Nanobody swaps against a tRNA 2-thiouridine synthesizing protein

A tyrosine on one of the target's strands lies amid a site made of strand, helix and loop residues. The target is tRNA 2-thiouridine synthesizing protein A from Kordiimonas, possibly one domain of it, and the binder is a 126-residue nanobody. All structures are computed, and each outcome comes from comparing predicted interfaces, with nothing measured.

Target sequence: MDDTDERFAAHLDVTGMLCPMPVLRTRRKLDDLSPGDMLLVEASDPAVVQDMPAFCSMAGHTLVMARVEGDKYLFEIRKGDADDA

Starting nanobody: QVQLQESGGGLVQAGGSLRLSCAASGSTSNIVGAGWYRQAPGKEREFVAGIFSRGSTNYADSVKGRFTISRDNAKNTVYLQMNSLKPEDTAVYYCAVPSARRVPGSSTYILLALYWGQGTQVTVSS

Computed backbone of the complex, before any changes:
Amino acid sequence: MDDTDERFAAHLDVTGMLCPMPVLRTRRKLDDLSPGDMLLVEASDPAVVQDMPAFCSMAGHTLVMARVEGDKYLFEIRKGDADDA
Amino acid sequence: QVQLQESGGGLVQAGGSLRLSCAASGSTSNIVGAGWYRQAPGKEREFVAGIFSRGSTNYADSVKGRFTISRDNAKNTVYLQMNSLKPEDTAVYYCAVPSARRVPGSSTYILLALYWGQGTQVTVSS
Repeated sequence: MDDTDERFAAHLDVTGMLCPMPVLRTRRKLDDLSPGDMLLVEASDPAVVQDMPAFCSMAGHTLVMARVEGDKYLFEIRKGDADDA
Repeated sequence: QVQLQESGGGLVQAGGSLRLSCAASGSTSNIVGAGWYRQAPGKEREFVAGIFSRGSTNYADSVKGRFTISRDNAKNTVYLQMNSLKPEDTAVYYCAVPSARRVPGSSTYILLALYWGQGTQVTVSS
């Protein structure tokens, strides 16, 4: 389902991965995207509920949506278009 | 708001068992799961076990087969049964609880926050 959603330039499944790997893999994936691109991240470690918003804020990305469906935490992230020094 | 109180820690001999409890109070209808984490001195906090409200569980490889996470919905309490304890299991154990709000008419929950307990010490002597 998520692979057919035209809003997302990429989809990253980090379910089964434990802190800090979900956030590290998200950062790496966003590095491959262009500003304005949307990334969907799927995770299962409850720590991401705290860590993903913190990462997006620190790195200048927009957390458009954070939600739970079934046995997954889902994060919809828009890559920021302004790089700081 | 959700308040968490852990209990059940203590000193135990290697090979022994302990059962940790994490009792939740406050806005408990917004709870969508729970997890147990541990932190030994000088080390980073690590995931131990997690449970979703639908009942699916996961475990760190280091505790599989020895630890069991479970819950009692009537008591709003999550448990960690720890068997065959080893000295390397010595740590402060924390529970963490994600909260979310259900979208009316949907199976989707909007994430709100992650709440942490204050921790309970587990010490396993050889």

Numbering is sequential along each chain, with no antibody scheme. At the start, the nanobody's CDR3 loop runs along the target strand from Met65 to Val68 and reaches Tyr73 and the helix at Pro46. CDR2 meets the target loop around Asp71, while framework residues contact the target's Leu18, Asp45, Ala47 and Gln50. Every swap is in the nanobody, and each mutant is made from and compared with the running best, initially the starting design.

What happens on changing phenylalanine 52 to methionine in CDR2?

Result: The swap is predicted to be harmless, and the starting design stays. Methionine gives up the ring's contact with target Ser44 but still rests against Asp71, Lys72 and Tyr73. The binder's Arg54 and Ser56 add backbone hydrogen bonds with target Asp71, which may offset the loss.

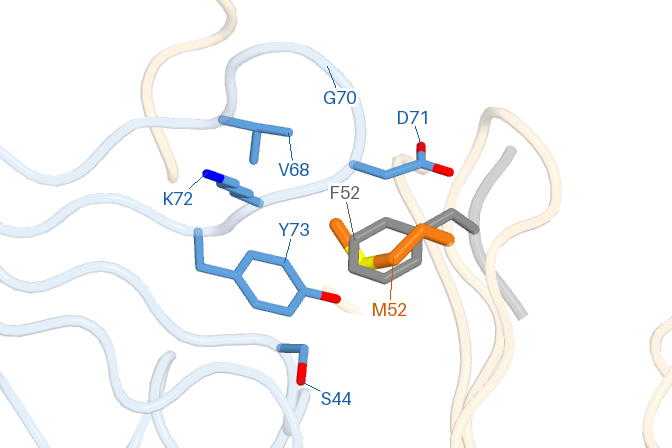
Phenylalanine 52 to methionine near target Ser44, Asp71, Lys72 and Tyr73, with the old side chain gray, the new one orange and target residues blue. Throughout, dashed lines are the polar contacts of just the one model drawn; the discussion ignores those that don't recur across predictions.

What is the effect of tyrosine 109 to arginine in CDR3?

Result: This mutant is a better predicted binder and becomes the running best. Either residue makes the same backbone-to-backbone hydrogen bond with target Val68, so the contacts do not explain the gain. A positive charge may suit this acidic target, though no salt bridge appears.

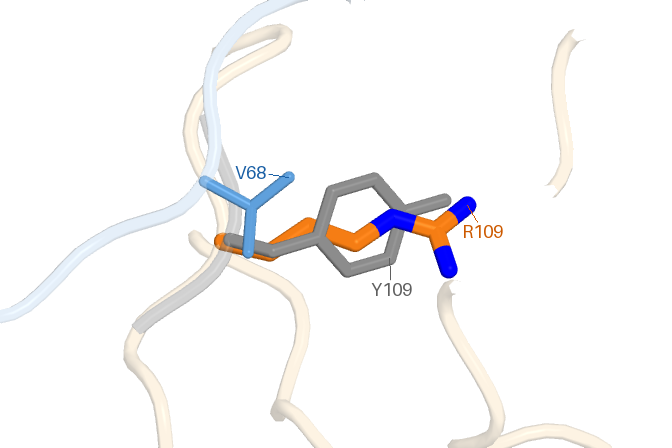
Tyrosine 109 to arginine beside target Val68.

How does a mutant combining phenylalanine 52 to valine, isoleucine 110 to valine and leucine 114 to arginine fare?

Result: It is a much poorer predicted binder, with no dependable placement on the target. In CDR3, Ile110 touches target Met65, and Leu114 nestles against Pro46, Ala47, Val49 and Gln50. A charge on that largely nonpolar helix patch is a plausible culprit, but the swaps cannot be separated.

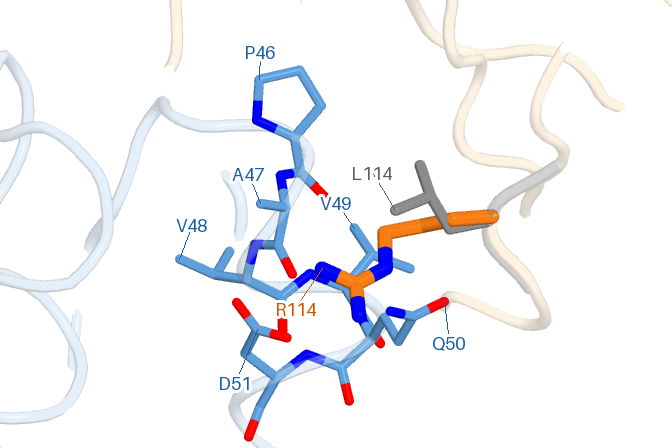
Leucine 114 to arginine, laid onto the earlier design's pose, by target Pro46 through Asp51.

What about leucine 114 to valine alone?

Result: The predicted loss is large. Valine keeps target Val49 and Gln50 but no longer reaches Pro46 or Ala47, and binder Thr108 loses its hydrogen bond to target Glu69. Both side chains are hydrophobic, so length and shape appear to matter here.

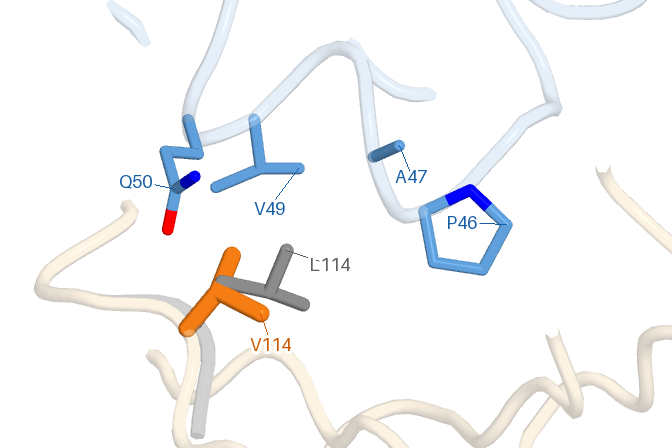
Leucine 114 to valine by target Pro46, Ala47, Val49 and Gln50.

What follows from phenylalanine 52 to histidine, leucine 111 to methionine and leucine 114 to methionine?

Result: The mutant comes out far behind in the prediction, and its position is uncertain. Leu111 in CDR3 ordinarily sits among target Val49, Ala66, Arg67, Val68, Tyr73 and Phe75, its backbone hydrogen-bonded to that of Ala66. Flexible methionines may fill the leucines' places less snugly, although the histidine could also be responsible.

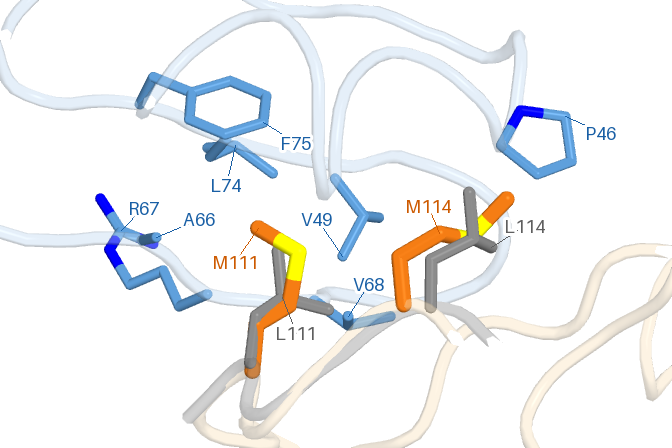
Leucines 111 and 114 to methionine near target Pro46, Val49, Ala66, Val68 and Phe75.

How do asparagine 58 to histidine, leucine 111 to valine and leucine 114 to histidine act together?

Result: They are predicted to be very harmful, leaving no trustworthy model of the complex. Asn58 in CDR2 only grazes target Ser44, so the leucines are likelier sources of the loss. Valine could underfill one hydrophobic site while histidine brings a polar ring to the other.

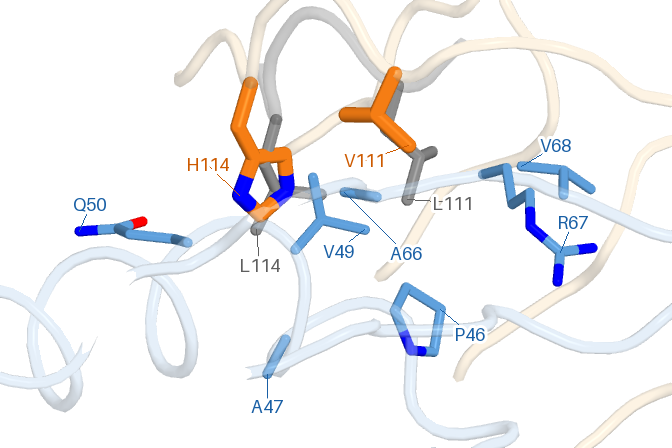
Leucine 111 to valine and leucine 114 to histidine near target Pro46, Val49, Gln50, Ala66 and Val68.

What does serine 56 to leucine do in CDR2?

Result: The mutant is predicted to bind far more weakly and cannot be docked with confidence. Serine hydrogen-bonds to target Asp71. Leucine lacks the hydroxyl and, perhaps more importantly, puts nonpolar bulk beside a carboxylate.

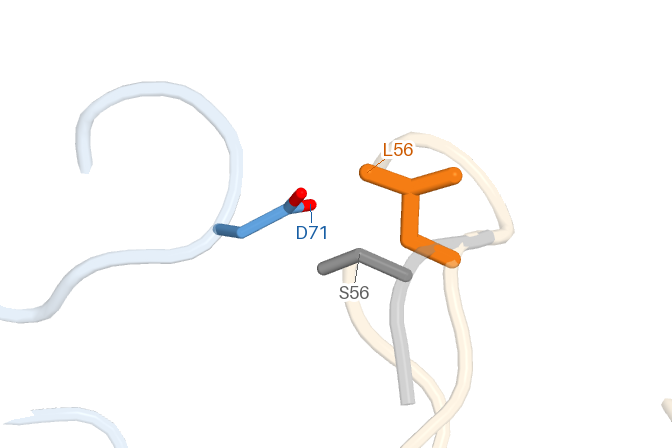
Serine 56 to leucine beside target Asp71.

What comes of phenylalanine 52 to methionine, arginine 54 to serine and valine 103 to alanine?

Result: This is a predicted gain, and all three swaps join Arg109 in the running best. Where Arg54 leans on target Gly70, Ser54 forms hydrogen bonds with Asp71, including a backbone one. Met52 touches only Asp71, and position 103 in CDR3 has no lasting contact before or after. Serine is a likely contributor, though it is not tested alone. Binder Ser56 and Thr108 lose their hydrogen bonds to target Asp71 and Glu69, so neither bond seems essential.

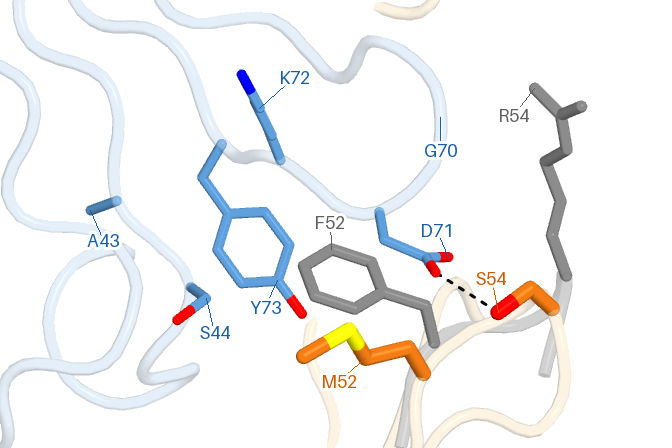
Phenylalanine 52 to methionine and arginine 54 to serine near target Ser44, Gly70, Asp71 and Tyr73.

How does the design respond to methionine 52 to asparagine, serine 56 to asparagine and leucine 111 to tryptophan?

Result: It suffers a large predicted loss, and no reliable arrangement emerges. Met52 contacts target Asp71, which Ser56 now only brushes. Tryptophan may be too big for the hollow by target Val49 and Phe75, but the asparagines cannot be cleared.

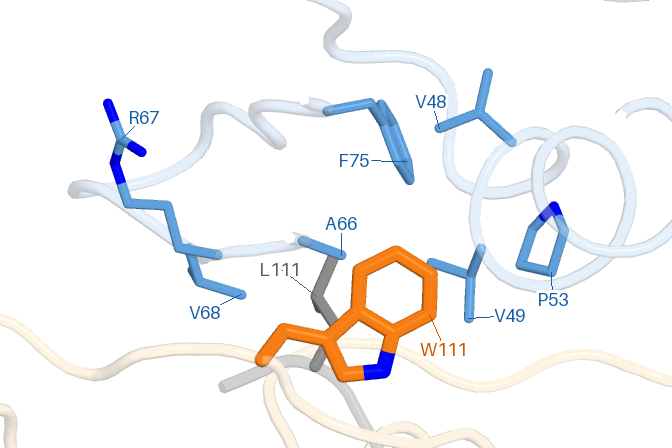
Leucine 111 to tryptophan among target Val49, Pro53, Ala66, Val68 and Phe75.

What is the outcome of leucine 114 to serine?

Result: The mutant is a far poorer predicted binder. Small, polar serine merely skims target Pro46, Val49 and Gln50, probably leaving the patch underfilled, as valine does. New contacts from binder Val32 to target Val68 and Tyr73, and from binder Phe47 to target Asp45, do not make up for it.

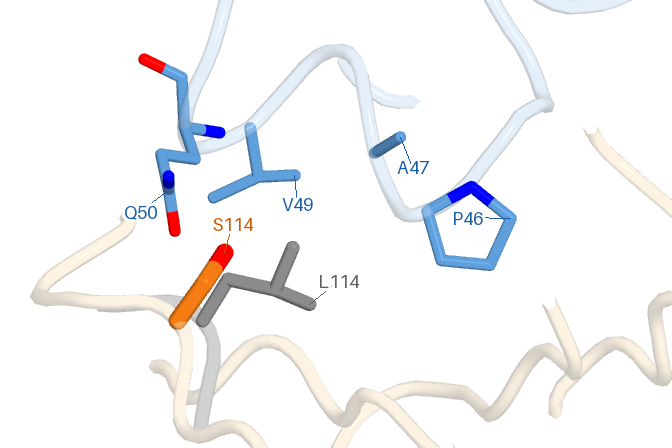
Leucine 114 to serine by target Pro46, Ala47, Val49 and Gln50.

What do methionine 52 to threonine, isoleucine 110 to valine and leucine 112 to serine do together?

Result: The mutant is predicted to bind more tightly, and all three swaps carry forward. Thr52 keeps the contact with target Asp71 and adds a hydrogen bond, as suits a hydroxyl beside a carboxylate. Val110 still meets target Met65, and position 112 in CDR3 has no persistent contact either way. Binder Val32 gains contact with target Val68 and a backbone hydrogen bond to Tyr73. Binder Phe47 picks up target Asp45, while Leu114 lets go of target Val49. No single swap can take the credit.

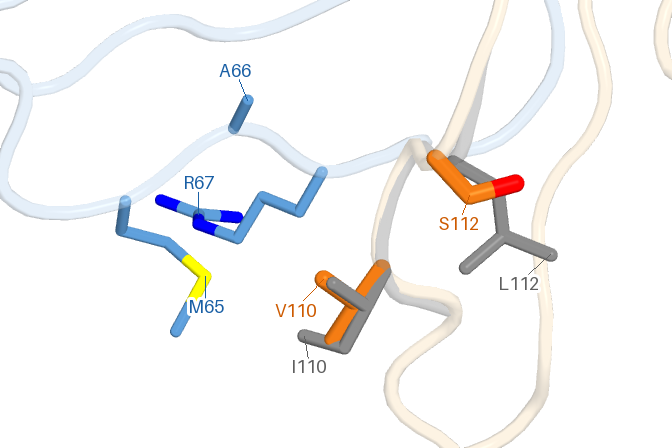
Isoleucine 110 to valine and leucine 112 to serine near target Met65, Ala66 and Arg67.

What happens with valine 110 to leucine?

Result: Predicted binding is essentially unchanged, and valine stays. Leucine lies against target Met65 just as valine and isoleucine do, suggesting that this spot accepts several aliphatic shapes.

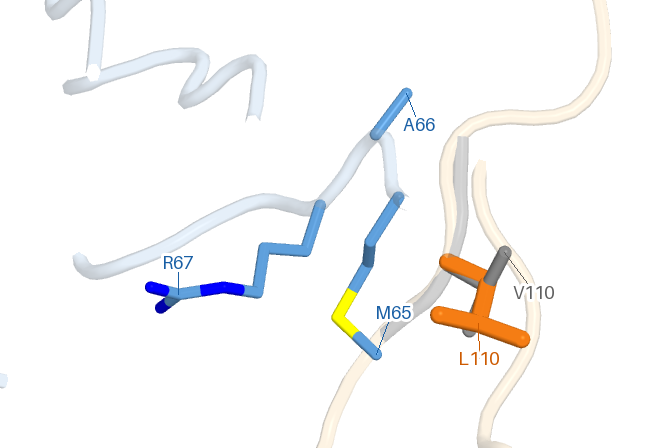
Valine 110 to leucine near target Met65, Ala66 and Arg67.

And with threonine 52 to methionine, valine 110 to leucine and alanine 113 to threonine?

Result: This mutant falls far behind in the prediction, with its placement in doubt. Methionine removes the hydroxyl that bonds to target Asp71, yet it appears in an earlier running best, and Leu110 alone is tolerated. Suspicion therefore falls on position 113 in CDR3, where alanine lightly touches target Val49 and threonine might crowd it, or on the combination.

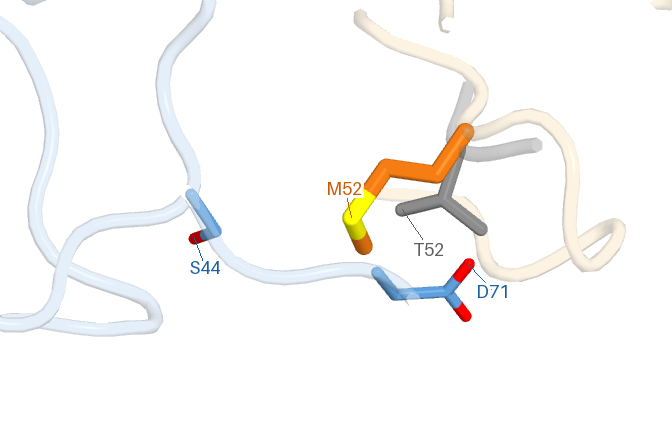
Threonine 52 to methionine, laid onto the earlier design's pose, near target Ser44 and Asp71.

What is the effect of alanine 34 to serine in CDR1?

Result: The prediction comes out about level, so alanine is retained. Both small side chains make only glancing contact with target Pro46, and the hydroxyl finds no partner on the target.

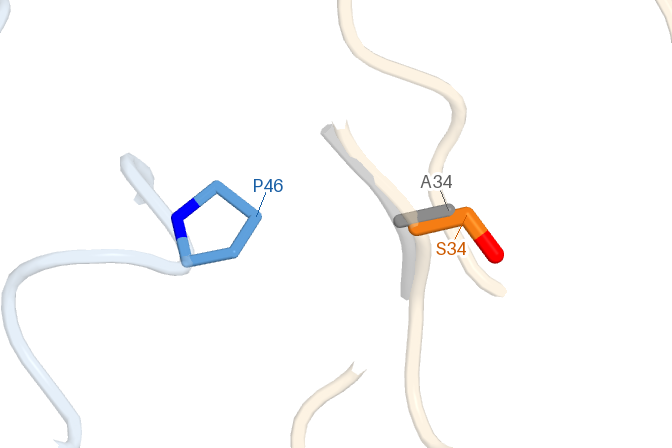
Alanine 34 to serine beside target Pro46.

How does a mutant with threonine 52 to glutamate, serine 54 to tyrosine and leucine 114 to histidine fare?

Result: It is predicted to bind much more weakly and settles into no credible complex. Thr52 and Ser54 both hydrogen-bond to target Asp71, which glutamate could repel and tyrosine could crowd. Histidine also replaces the leucine covering target Pro46, Ala47 and Gln50. Any of these might account for the loss.

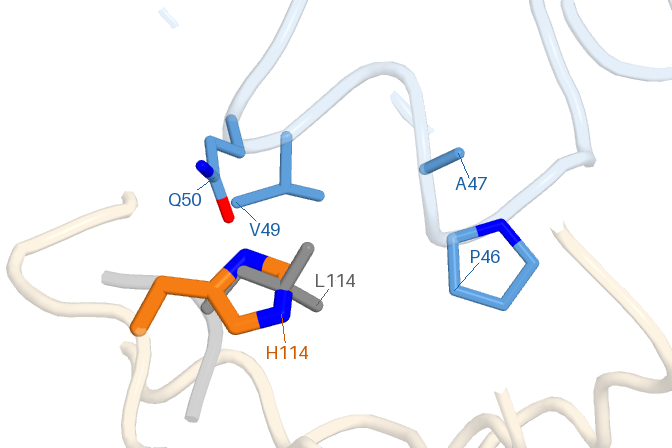
Leucine 114 to histidine by target Pro46, Ala47, Val49 and Gln50.

What does threonine 52 to phenylalanine, the starting residue, do in this setting?

Result: The swap is predicted to be harmful, and threonine stays. The ring touches target Ser44 and Asp71 but cannot replace threonine's hydrogen bond. Binder Ser54 and Val32 also lose their backbone hydrogen bonds with target Asp71 and Tyr73. Binder Ser56 regains its bond to target Asp71 and Leu114 its contact with target Val49, apparently too little to compensate. This single swap supports a small hydroxyl side chain here.

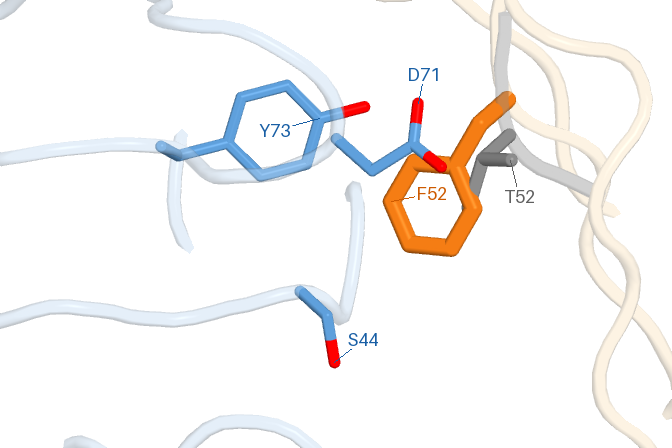
Threonine 52 to phenylalanine near target Ser44, Asp71 and Tyr73.

What comes of valine 32 to methionine, glycine 35 to phenylalanine and asparagine 58 to valine?

Result: The predicted loss is large, and the nanobody shifts on the target. In CDR1, Met32 only brushes target Val68, Gly70 and Tyr73, losing valine's packing and backbone hydrogen bond, while Phe35 presses on Pro46, which glycine hardly reaches. Val58 gives up the hydrogen bond that asparagine now makes to the backbone of target Gly16. Binder Phe47 and Pro98 lose target Asp45 and Val49 respectively, and Ser54 its backbone bond with target Asp71, though Leu114 recovers target Val49. Extra bulk in CDR1 may push the partners out of register, but no swap is isolated.

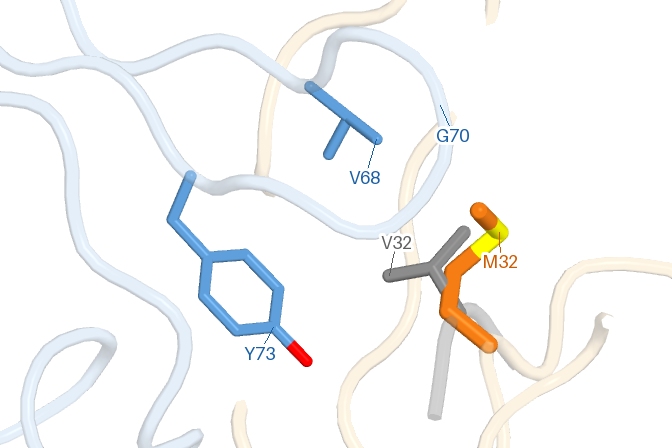
Valine 32 to methionine near target Val68, Gly70 and Tyr73.

The best design overall carries Thr52, Ser54, Ala103, Arg109, Val110 and Ser112. It is a far better predicted binder than the start, with a confidently modelled interface.

Final nanobody: QVQLQESGGGLVQAGGSLRLSCAASGSTSNIVGAGWYRQAPGKEREFVAGITSSGSTNYADSVKGRFTISRDNAKNTVYLQMNSLKPEDTAVYYCAVPSARRAPGSSTRVLSALYWGQGTQVTVSS

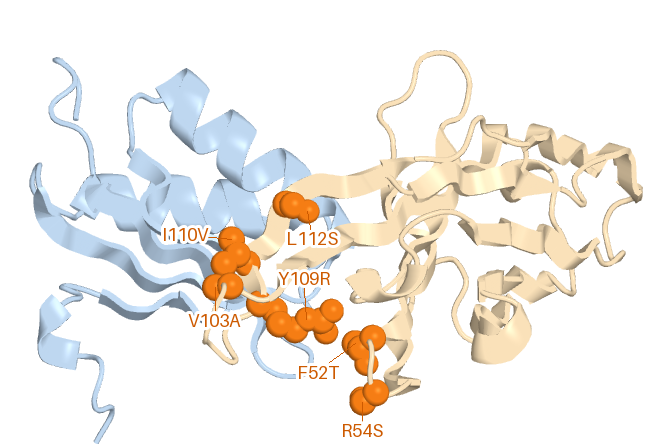
The final complex, with the target pale blue, the binder pale orange and side chains that differ from the start as orange spheres.

The predictions favor a binder that lays CDR3 along the target strand, with backbone hydrogen bonds from position 109 to target Val68 and from position 111 to target Ala66. They favor leucine at 114 against the target helix, where shorter valine or polar serine is very costly. Leucine at 111, by target Val49, Tyr73 and Phe75, also looks worth keeping, although its replacements all come with other swaps. Arginine is preferred to tyrosine at 109, and position 110 accepts several aliphatic side chains against target Met65.

Around target Asp71, the predictions favor small hydroxyl side chains, threonine at 52 and probably serine at 54, and disfavor leucine at 56. Binder Val32 and Asn58 add hydrogen bonds to target Tyr73 and Gly16. In the framework, Tyr37 bonds to target Asp45 and Ala47, Phe47 covers target Leu18 and Asp45, and Trp116 bonds to target Gln50, though none of the three is varied. The changes to avoid are replacing either CDR3 leucine at the interface, adding nonpolar bulk beside target Asp71 and, less certainly, enlarging positions 32, 35 or 113.